An antibody against this bacterial plasmid stabilization protein had to fit a chemically mixed site, formed by the end of one helix, a tight turn and the start of the next. Tyrosines and aliphatic side chains lay among charged and polar groups, with a loop and strands alongside. All structures and binding changes described here were computed, not measured in the laboratory.

The target: MRLAWQSQAKVEFVEALKYYRDQAGLDIARDFNQATMQAAQRLLDYPEMGAQTGHGARRFVLHDYPYTLVYRVMPETIIIVAVAHHSRRPGYWAGRR

The starting antibody Fv, numbered sequentially along each chain: VH: DVQLKQSGPGLVQPSQSLSITCTVSGFSLTDYAVHWVRQSPGKGLEWLGVIFMGDLTFYNAAFISRLTISKDNSKSQVFFKMNSLQANDTGIYYCGRAESRAAMAYWGQGTSVTVSS VL: DIQMTQTTSSLSASLGDRVTISCRASQDIENYLNWYQQKPDGTVKLLIYYTDKLQSGVPSRFSGSGSGTDYSLTISNLEQEDIATYFCQQSVKTPFTFGGGTKLEIK

Each design was built on, and compared with, the best one so far, called the baseline.

The first replacement was heavy-chain Phe52→Tyr, in CDR-H2, where the ring packed against the target's Tyr19, Gln23 and Ala24. Predicted affinity fell sharply, and no reliable complex emerged. The added hydroxyl may have lacked room or a polar partner.

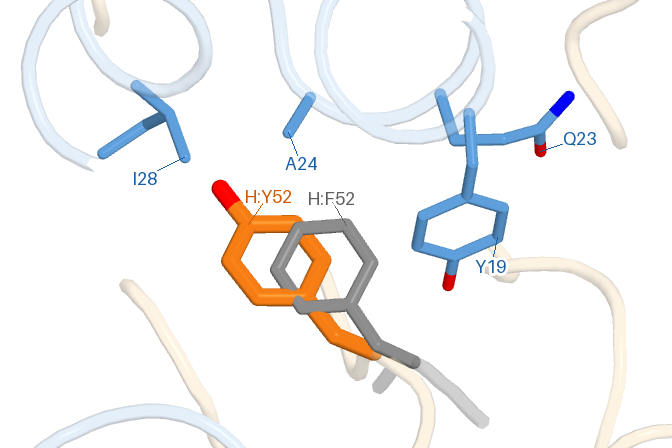
Heavy-chain Phe52→Tyr, with the old side chain gray, the new one orange, and the target's Tyr19, Gln23, Ala24 and Ile28 blue. Only one of the repeated predictions is pictured each time, with dashes for its possible hydrogen bonds; the text counts only contacts that most of the models share.

Heavy-chain Asp31→Val was combined with light-chain Glu30→Tyr and Tyr32→Phe. Asp31 grazed target Tyr19; Glu30 lay against target Leu26 and formed a salt bridge with Arg30; Tyr32 covered target Arg21, Gly25 and Leu26. Predicted affinity hardly moved, and the baseline stayed. The light-chain packing survived, and new backbone hydrogen bonds, from Val31 to Tyr19 and light-chain Ser91 to Leu26, perhaps offset the lost salt bridge.

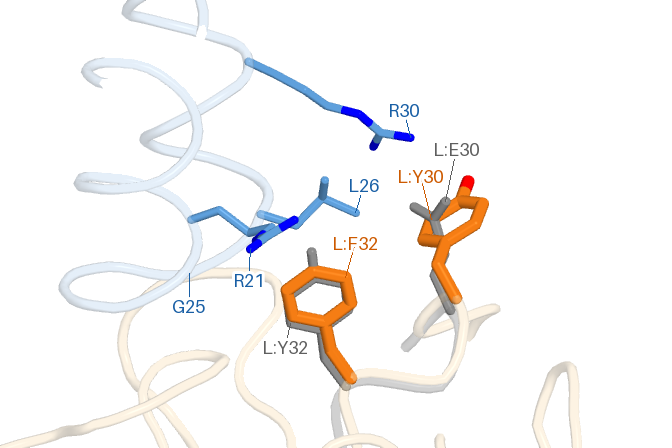
Light-chain Tyr32→Phe and Glu30→Tyr beside target Arg21, Gly25, Leu26 and Arg30.

Heavy-chain His35→Phe changed a CDR-H1 side chain hydrogen-bonded to the backbone of target Gln23. This was predicted to impair binding severely, leaving no trustworthy pose. Phenylalanine cannot make that bond, a likely reason for the loss.

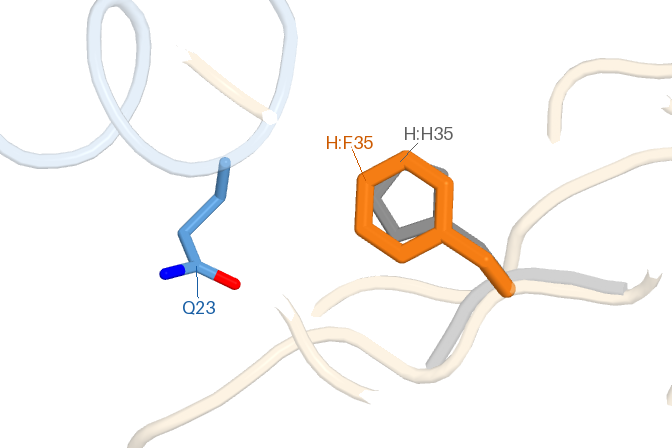
Heavy-chain His35→Phe beside target Gln23.

Next came heavy-chain Ala33→Gly, Met53→Arg and Ser100→Tyr. Ala33 packed on target Gln23 and bonded to it through its backbone. Met53 made a backbone bond to target Tyr19 and rested against Tyr19, Tyr67 and His85, while Ser100 skimmed target Asp22. Predicted affinity rose, making this the baseline. Both backbone bonds persisted, Arg53 now hydrogen-bonded to Tyr67, and Tyr100 remained peripheral. Heavy-chain Leu56 also reached target Tyr20, although light-chain Tyr32 left Arg21. Arginine's long stem and polar tip plausibly suited the aromatic patch, but its contribution was not isolated.

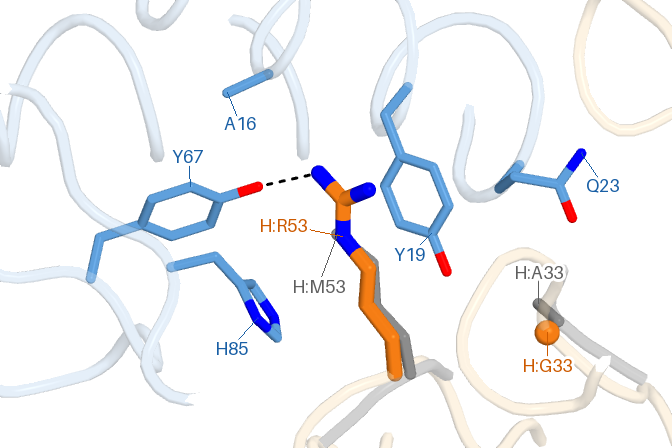
Heavy-chain Met53→Arg and Ala33→Gly with target Ala16, Tyr19, Gln23, Tyr67 and His85.

Heavy-chain Tyr32→Arg, Phe58→Asp and Tyr100→Val altered residues that, respectively, brushed target Tyr19 and Gln23, packed on Ile28, and grazed Asp22. The combination was computed to be unfavorable. The new residues kept those neighbors, but heavy-chain Arg101 lost a backbone bond to Asp22, heavy-chain Ala102 left Ala24, and light-chain Tyr32 left Gly25. A carboxylate against hydrophobic Ile28 was one possible cause.

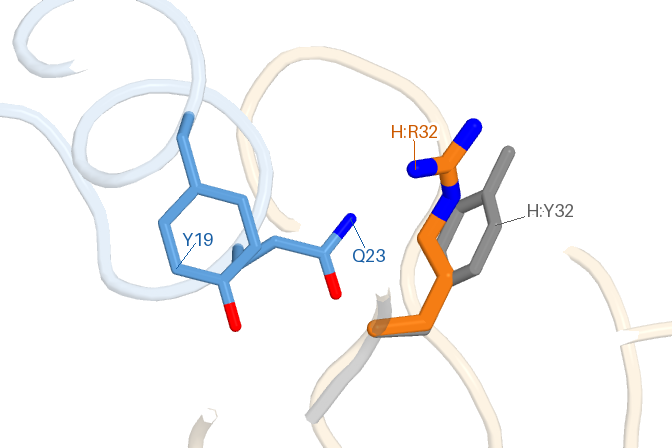
Heavy-chain Tyr32→Arg near target Tyr19 and Gln23.

In CDR-H3, heavy-chain Ala98→Asp replaced a residue that packed on target Gln23 and hydrogen-bonded to it through the backbone. Predicted affinity dropped steeply, with no credible complex. A space suited to a methyl group probably could not accommodate a larger, charged one.

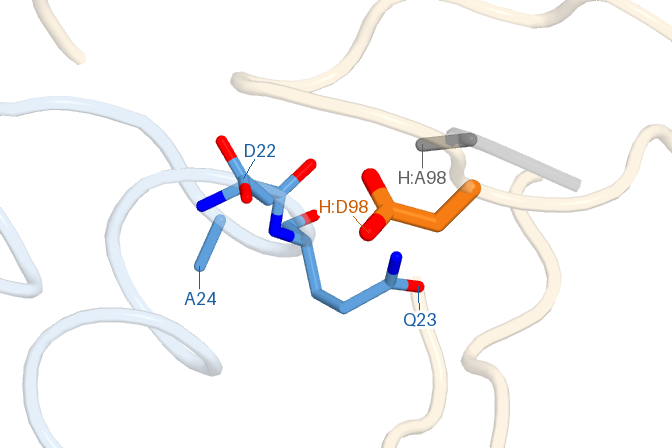
Heavy-chain Ala98→Asp, laid onto the earlier design's pose, with target Asp22, Gln23 and Ala24.

Heavy-chain Gly54→Asn added a side chain where CDR-H2 only just reached target Pro66 and His85. It was predicted to impair binding. Asn54 packed on Pro66 and light-chain Tyr32 regained Arg21, but heavy-chain Leu56 lost Tyr20 and Arg101 lost a backbone bond to Asp22. The extra bulk may have shifted the loop.

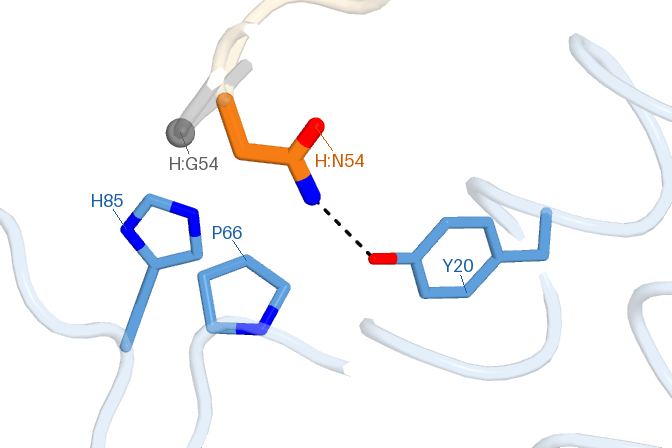
Heavy-chain Gly54→Asn with target Tyr20, Pro66 and His85.

Another design joined heavy-chain His35→Leu and Arg101→His with light-chain Lys93→His. His35 held the target Gln23 backbone, Arg101 lay against target Arg21 and made backbone bonds to Asp22, and Lys93 rested on target Asp27. The set was computed to be highly unfavorable and gave no dependable pose. Leucine, like phenylalanine, could not supply the His35 hydrogen bond, though the other replacements may have contributed.

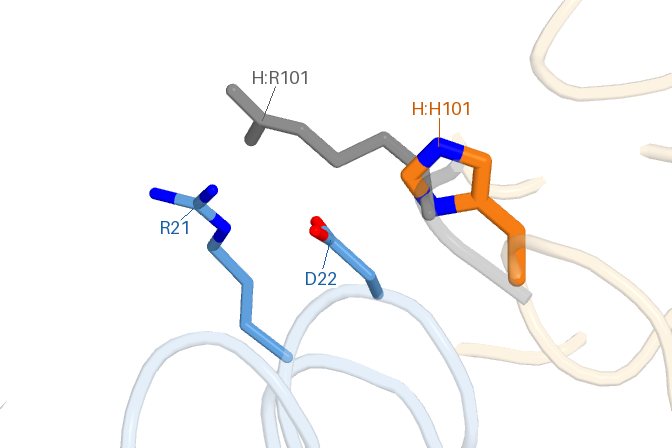
Heavy-chain Arg101→His beside target Arg21 and Asp22.

Light-chain Glu30→Arg reversed the charge of the CDR-L1 residue that touched target Leu26 and paired with target Arg30. Predicted affinity fell. The Leu26 packing remained, but two positive groups now stood close together, so repulsion had probably replaced attraction.

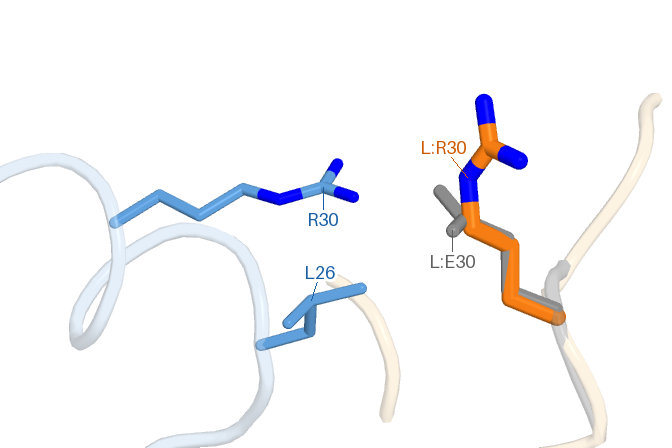
Light-chain Glu30→Arg with target Leu26 and Arg30.

Heavy-chain Glu99→Gly and Arg101→Tyr were tried with light-chain Ser91→Thr. Glu99 lightly touched target Asp22 and Gln23, Arg101 engaged Arg21 and Asp22, and Ser91 grazed Gly25 and Leu26. Together they were predicted to impair binding. Gly99 and Thr91 gained backbone bonds to Gln23 and Leu26 respectively, and Tyr101 packed on Arg21 while keeping one of two bonds to Asp22. However, heavy-chain Ala98 lost its bond to Gln23, possibly because the neighboring glycine loosened CDR-H3.

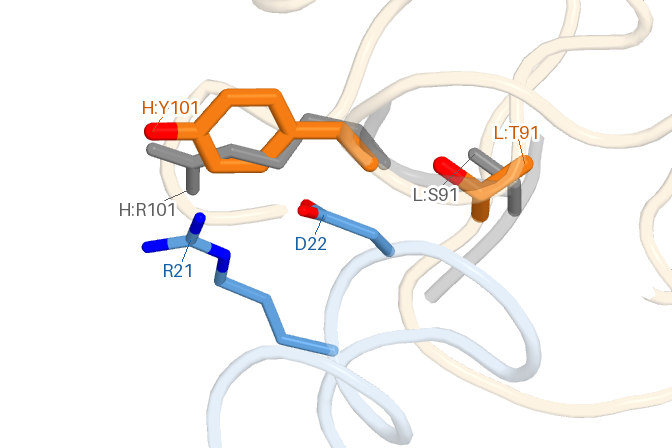
Heavy-chain Arg101→Tyr and light-chain Ser91→Thr, with target Arg21 and Asp22.

Heavy-chain Gly33→Arg and Leu56→Gln changed one residue whose backbone bonded to target Gln23 and another that packed on target Tyr20 and Tyr65. Predicted affinity fell a long way. Arg33 hydrogen-bonded to Gln23, Gln56 to Tyr20 and the Asp64 backbone, and light-chain Thr94 to Asp27. Yet heavy-chain His35 lost its bond to Gln23, and Arg53 its bonds to Tyr19 and Tyr67. The new polar contacts apparently displaced more valuable ones, perhaps through crowding by Arg33.

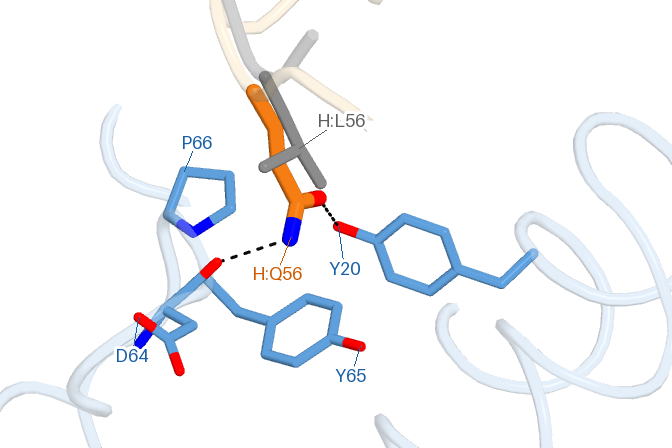
Heavy-chain Leu56→Gln among target Tyr20, Asp64, Tyr65 and Pro66.

Heavy-chain Ala102→Gly removed a methyl group that touched target Ala24, at a position bonded backbone to backbone with Asp22. This was predicted to improve binding and became the baseline. The bond survived, and packing appeared between heavy-chain Tyr32 and Gln23, heavy-chain Phe52 and Tyr20, and light-chain Tyr32 and Arg21. Heavy-chain Arg101 and light-chain Val92 each gave up a backbone bond, and light-chain Lys93 eased off Asp27. Glycine may have let the helix end settle more comfortably.

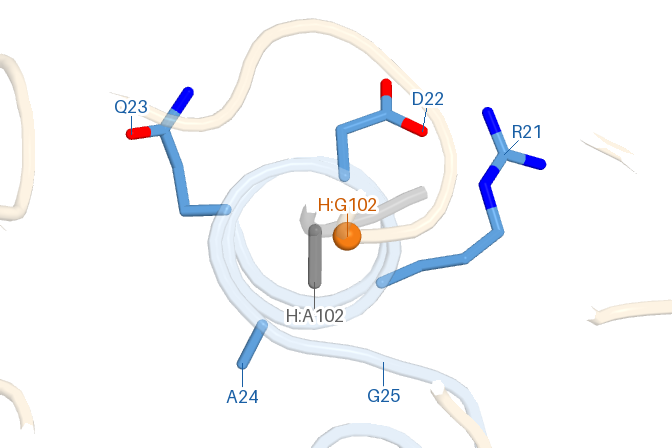
Heavy-chain Ala102→Gly beside target Arg21, Asp22, Gln23, Ala24 and Gly25.

With heavy-chain Tyr100→Thr, the outgoing ring had only a glancing contact with target Asp22. The computed effect was neutral, so tyrosine stayed. Threonine was equally peripheral, suggesting that this side chain mattered little.

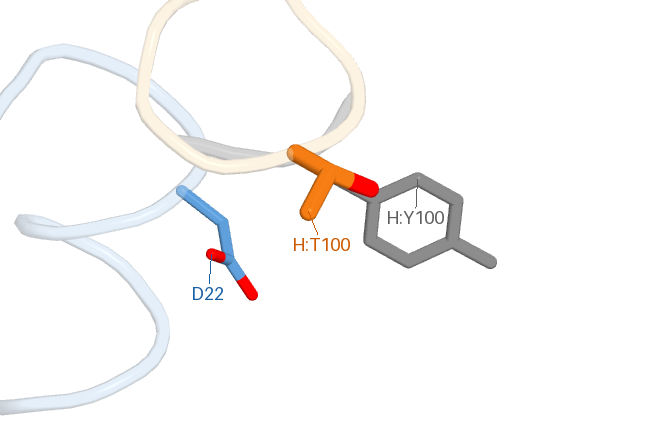
Heavy-chain Tyr100→Thr near target Asp22.

Heavy-chain Arg53→Gln and Ala98→Ser accompanied light-chain Lys93→Arg. Arg53 engaged target Tyr19, Tyr67 and His85, Ala98 sat against Gln23, and Lys93 brushed Asp27. The trio was predicted to impair binding greatly, and no convincing complex formed. Shorter reach at 53 or polarity at 98 could have been responsible; the effects could not be separated.

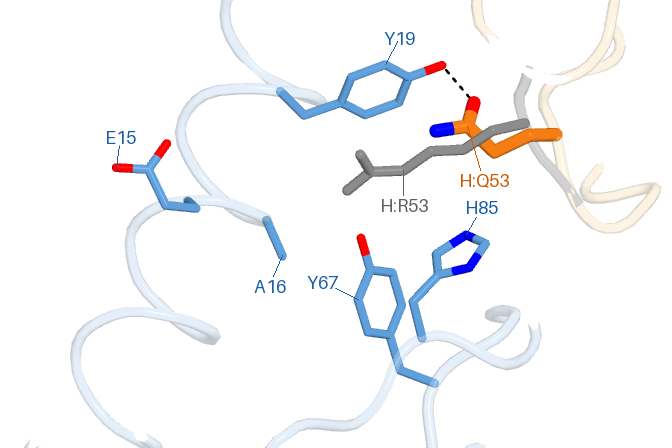
Heavy-chain Arg53→Gln with target Glu15, Ala16, Tyr19, Tyr67 and His85.

Heavy-chain Arg101→Tyr was then made alone, replacing a residue that packed on like-charged target Arg21 and made a backbone bond to Asp22. Predicted affinity was essentially unchanged, and arginine was retained. Tyrosine preserved both contacts, and heavy-chain Gly102 gained a backbone bond to Arg21. Removing the like charge brought no evident benefit, perhaps because solvent already screened it.

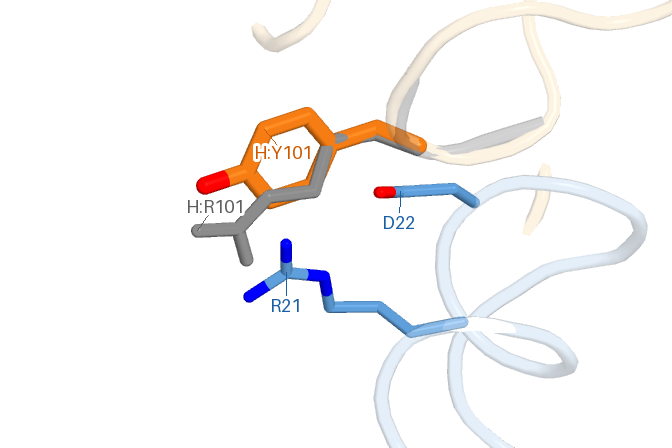
Heavy-chain Arg101→Tyr beside target Arg21 and Asp22.

Heavy-chain Phe52→Leu and light-chain Phe96→Leu exchanged two rings that both met target Ala24, with Phe52 also touching Tyr19, Tyr20 and Gln23. The pair was computed to be favorable and was carried forward. Leu52 kept all those neighbors except Tyr19, and Leu96 only skimmed Ala24. Light-chain Thr94 gained packing on Ile28, while heavy-chain Tyr32 lost it on Gln23. Smaller hydrophobes may have relieved crowding around Ala24, though neither was tested alone.

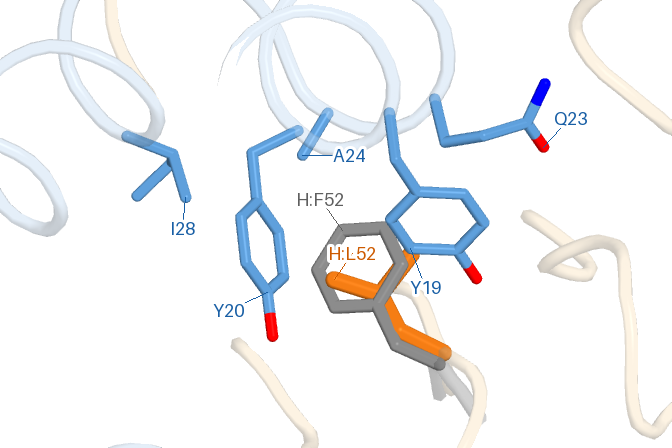
Heavy-chain Phe52→Leu with target Tyr19, Tyr20, Gln23, Ala24 and Ile28.

Heavy-chain Gly33→Asp and Leu52→Tyr changed the residue backbone-bonded to target Gln23 and the one packed on Tyr20, Gln23 and Ala24. Predicted affinity plunged, and no reliable pose was found. This echoed the earlier results with tyrosine at 52 and a charged residue at 33, so either could have been the cause.

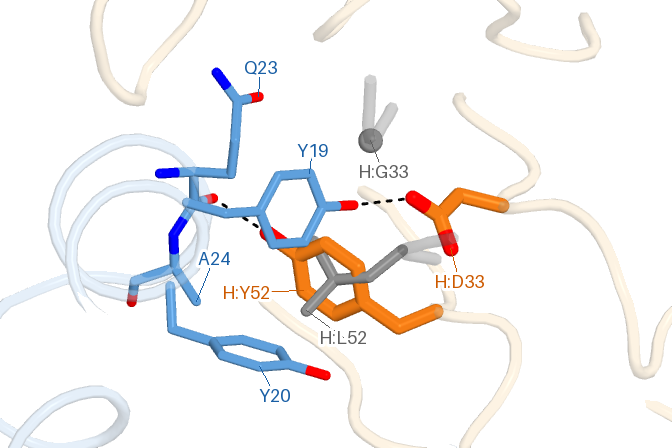
Heavy-chain Leu52→Tyr and Gly33→Asp with target Tyr19, Tyr20, Gln23 and Ala24.

The best design overall carried heavy-chain Ala33→Gly, Phe52→Leu, Met53→Arg, Ser100→Tyr and Ala102→Gly, plus light-chain Phe96→Leu. Its interface was modelled with confidence, and its predicted affinity stood far above that of the starting antibody.

Its sequence: VH: DVQLKQSGPGLVQPSQSLSITCTVSGFSLTDYGVHWVRQSPGKGLEWLGVILRGDLTFYNAAFISRLTISKDNSKSQVFFKMNSLQANDTGIYYCGRAEYRGAMAYWGQGTSVTVSS VL: DIQMTQTTSSLSASLGDRVTISCRASQDIENYLNWYQQKPDGTVKLLIYYTDKLQSGVPSRFSGSGSGTDYSLTISNLEQEDIATYFCQQSVKTPLTFGGGTKLEIK

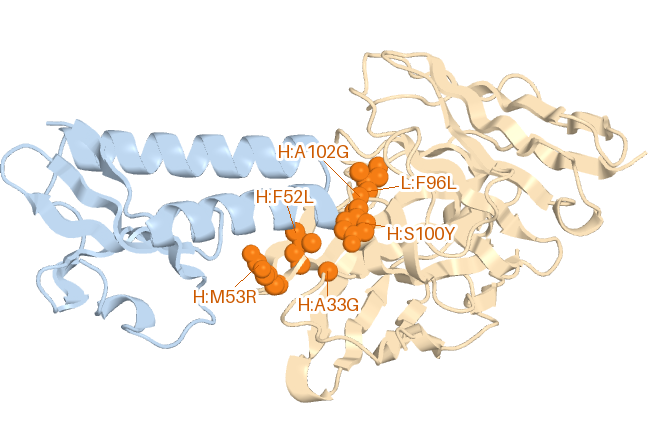
The final complex, with the target pale blue, the antibody pale orange, and side chains differing from the start as orange spheres.

The predictions favored a close fit around the target's Asp22, Gln23 and Ala24, built from backbone hydrogen bonds and modest side chains. In the heavy chain, that meant glycine at 33 and 102, alanine at 98, and His35 bonded to the Gln23 backbone. Leucines at heavy-chain 52 and light-chain 96 were favored as a pair. Farther out, the best model had heavy-chain Arg53 reaching target Tyr19, Tyr67 and His85, with hydrophobic Leu56 on Tyr20 and Tyr65, and Phe58 on Ile28. In the light chain, Tyr32 covered target Arg21 and Leu26, the Ser91 and Val92 backbones held the Leu26–Asp27 stretch, and Glu30 paired with Arg30. Heavy-chain 100 and 101 tolerated some variation.

The predictions argued against bulk or charge crowded around Gln23, a nonpolar residue at heavy-chain 35, tyrosine at heavy-chain 52, asparagine at heavy-chain 54, and a positive charge facing target Arg30. Extra hydrogen bonds were not favored when they came at the expense of those anchoring Gln23.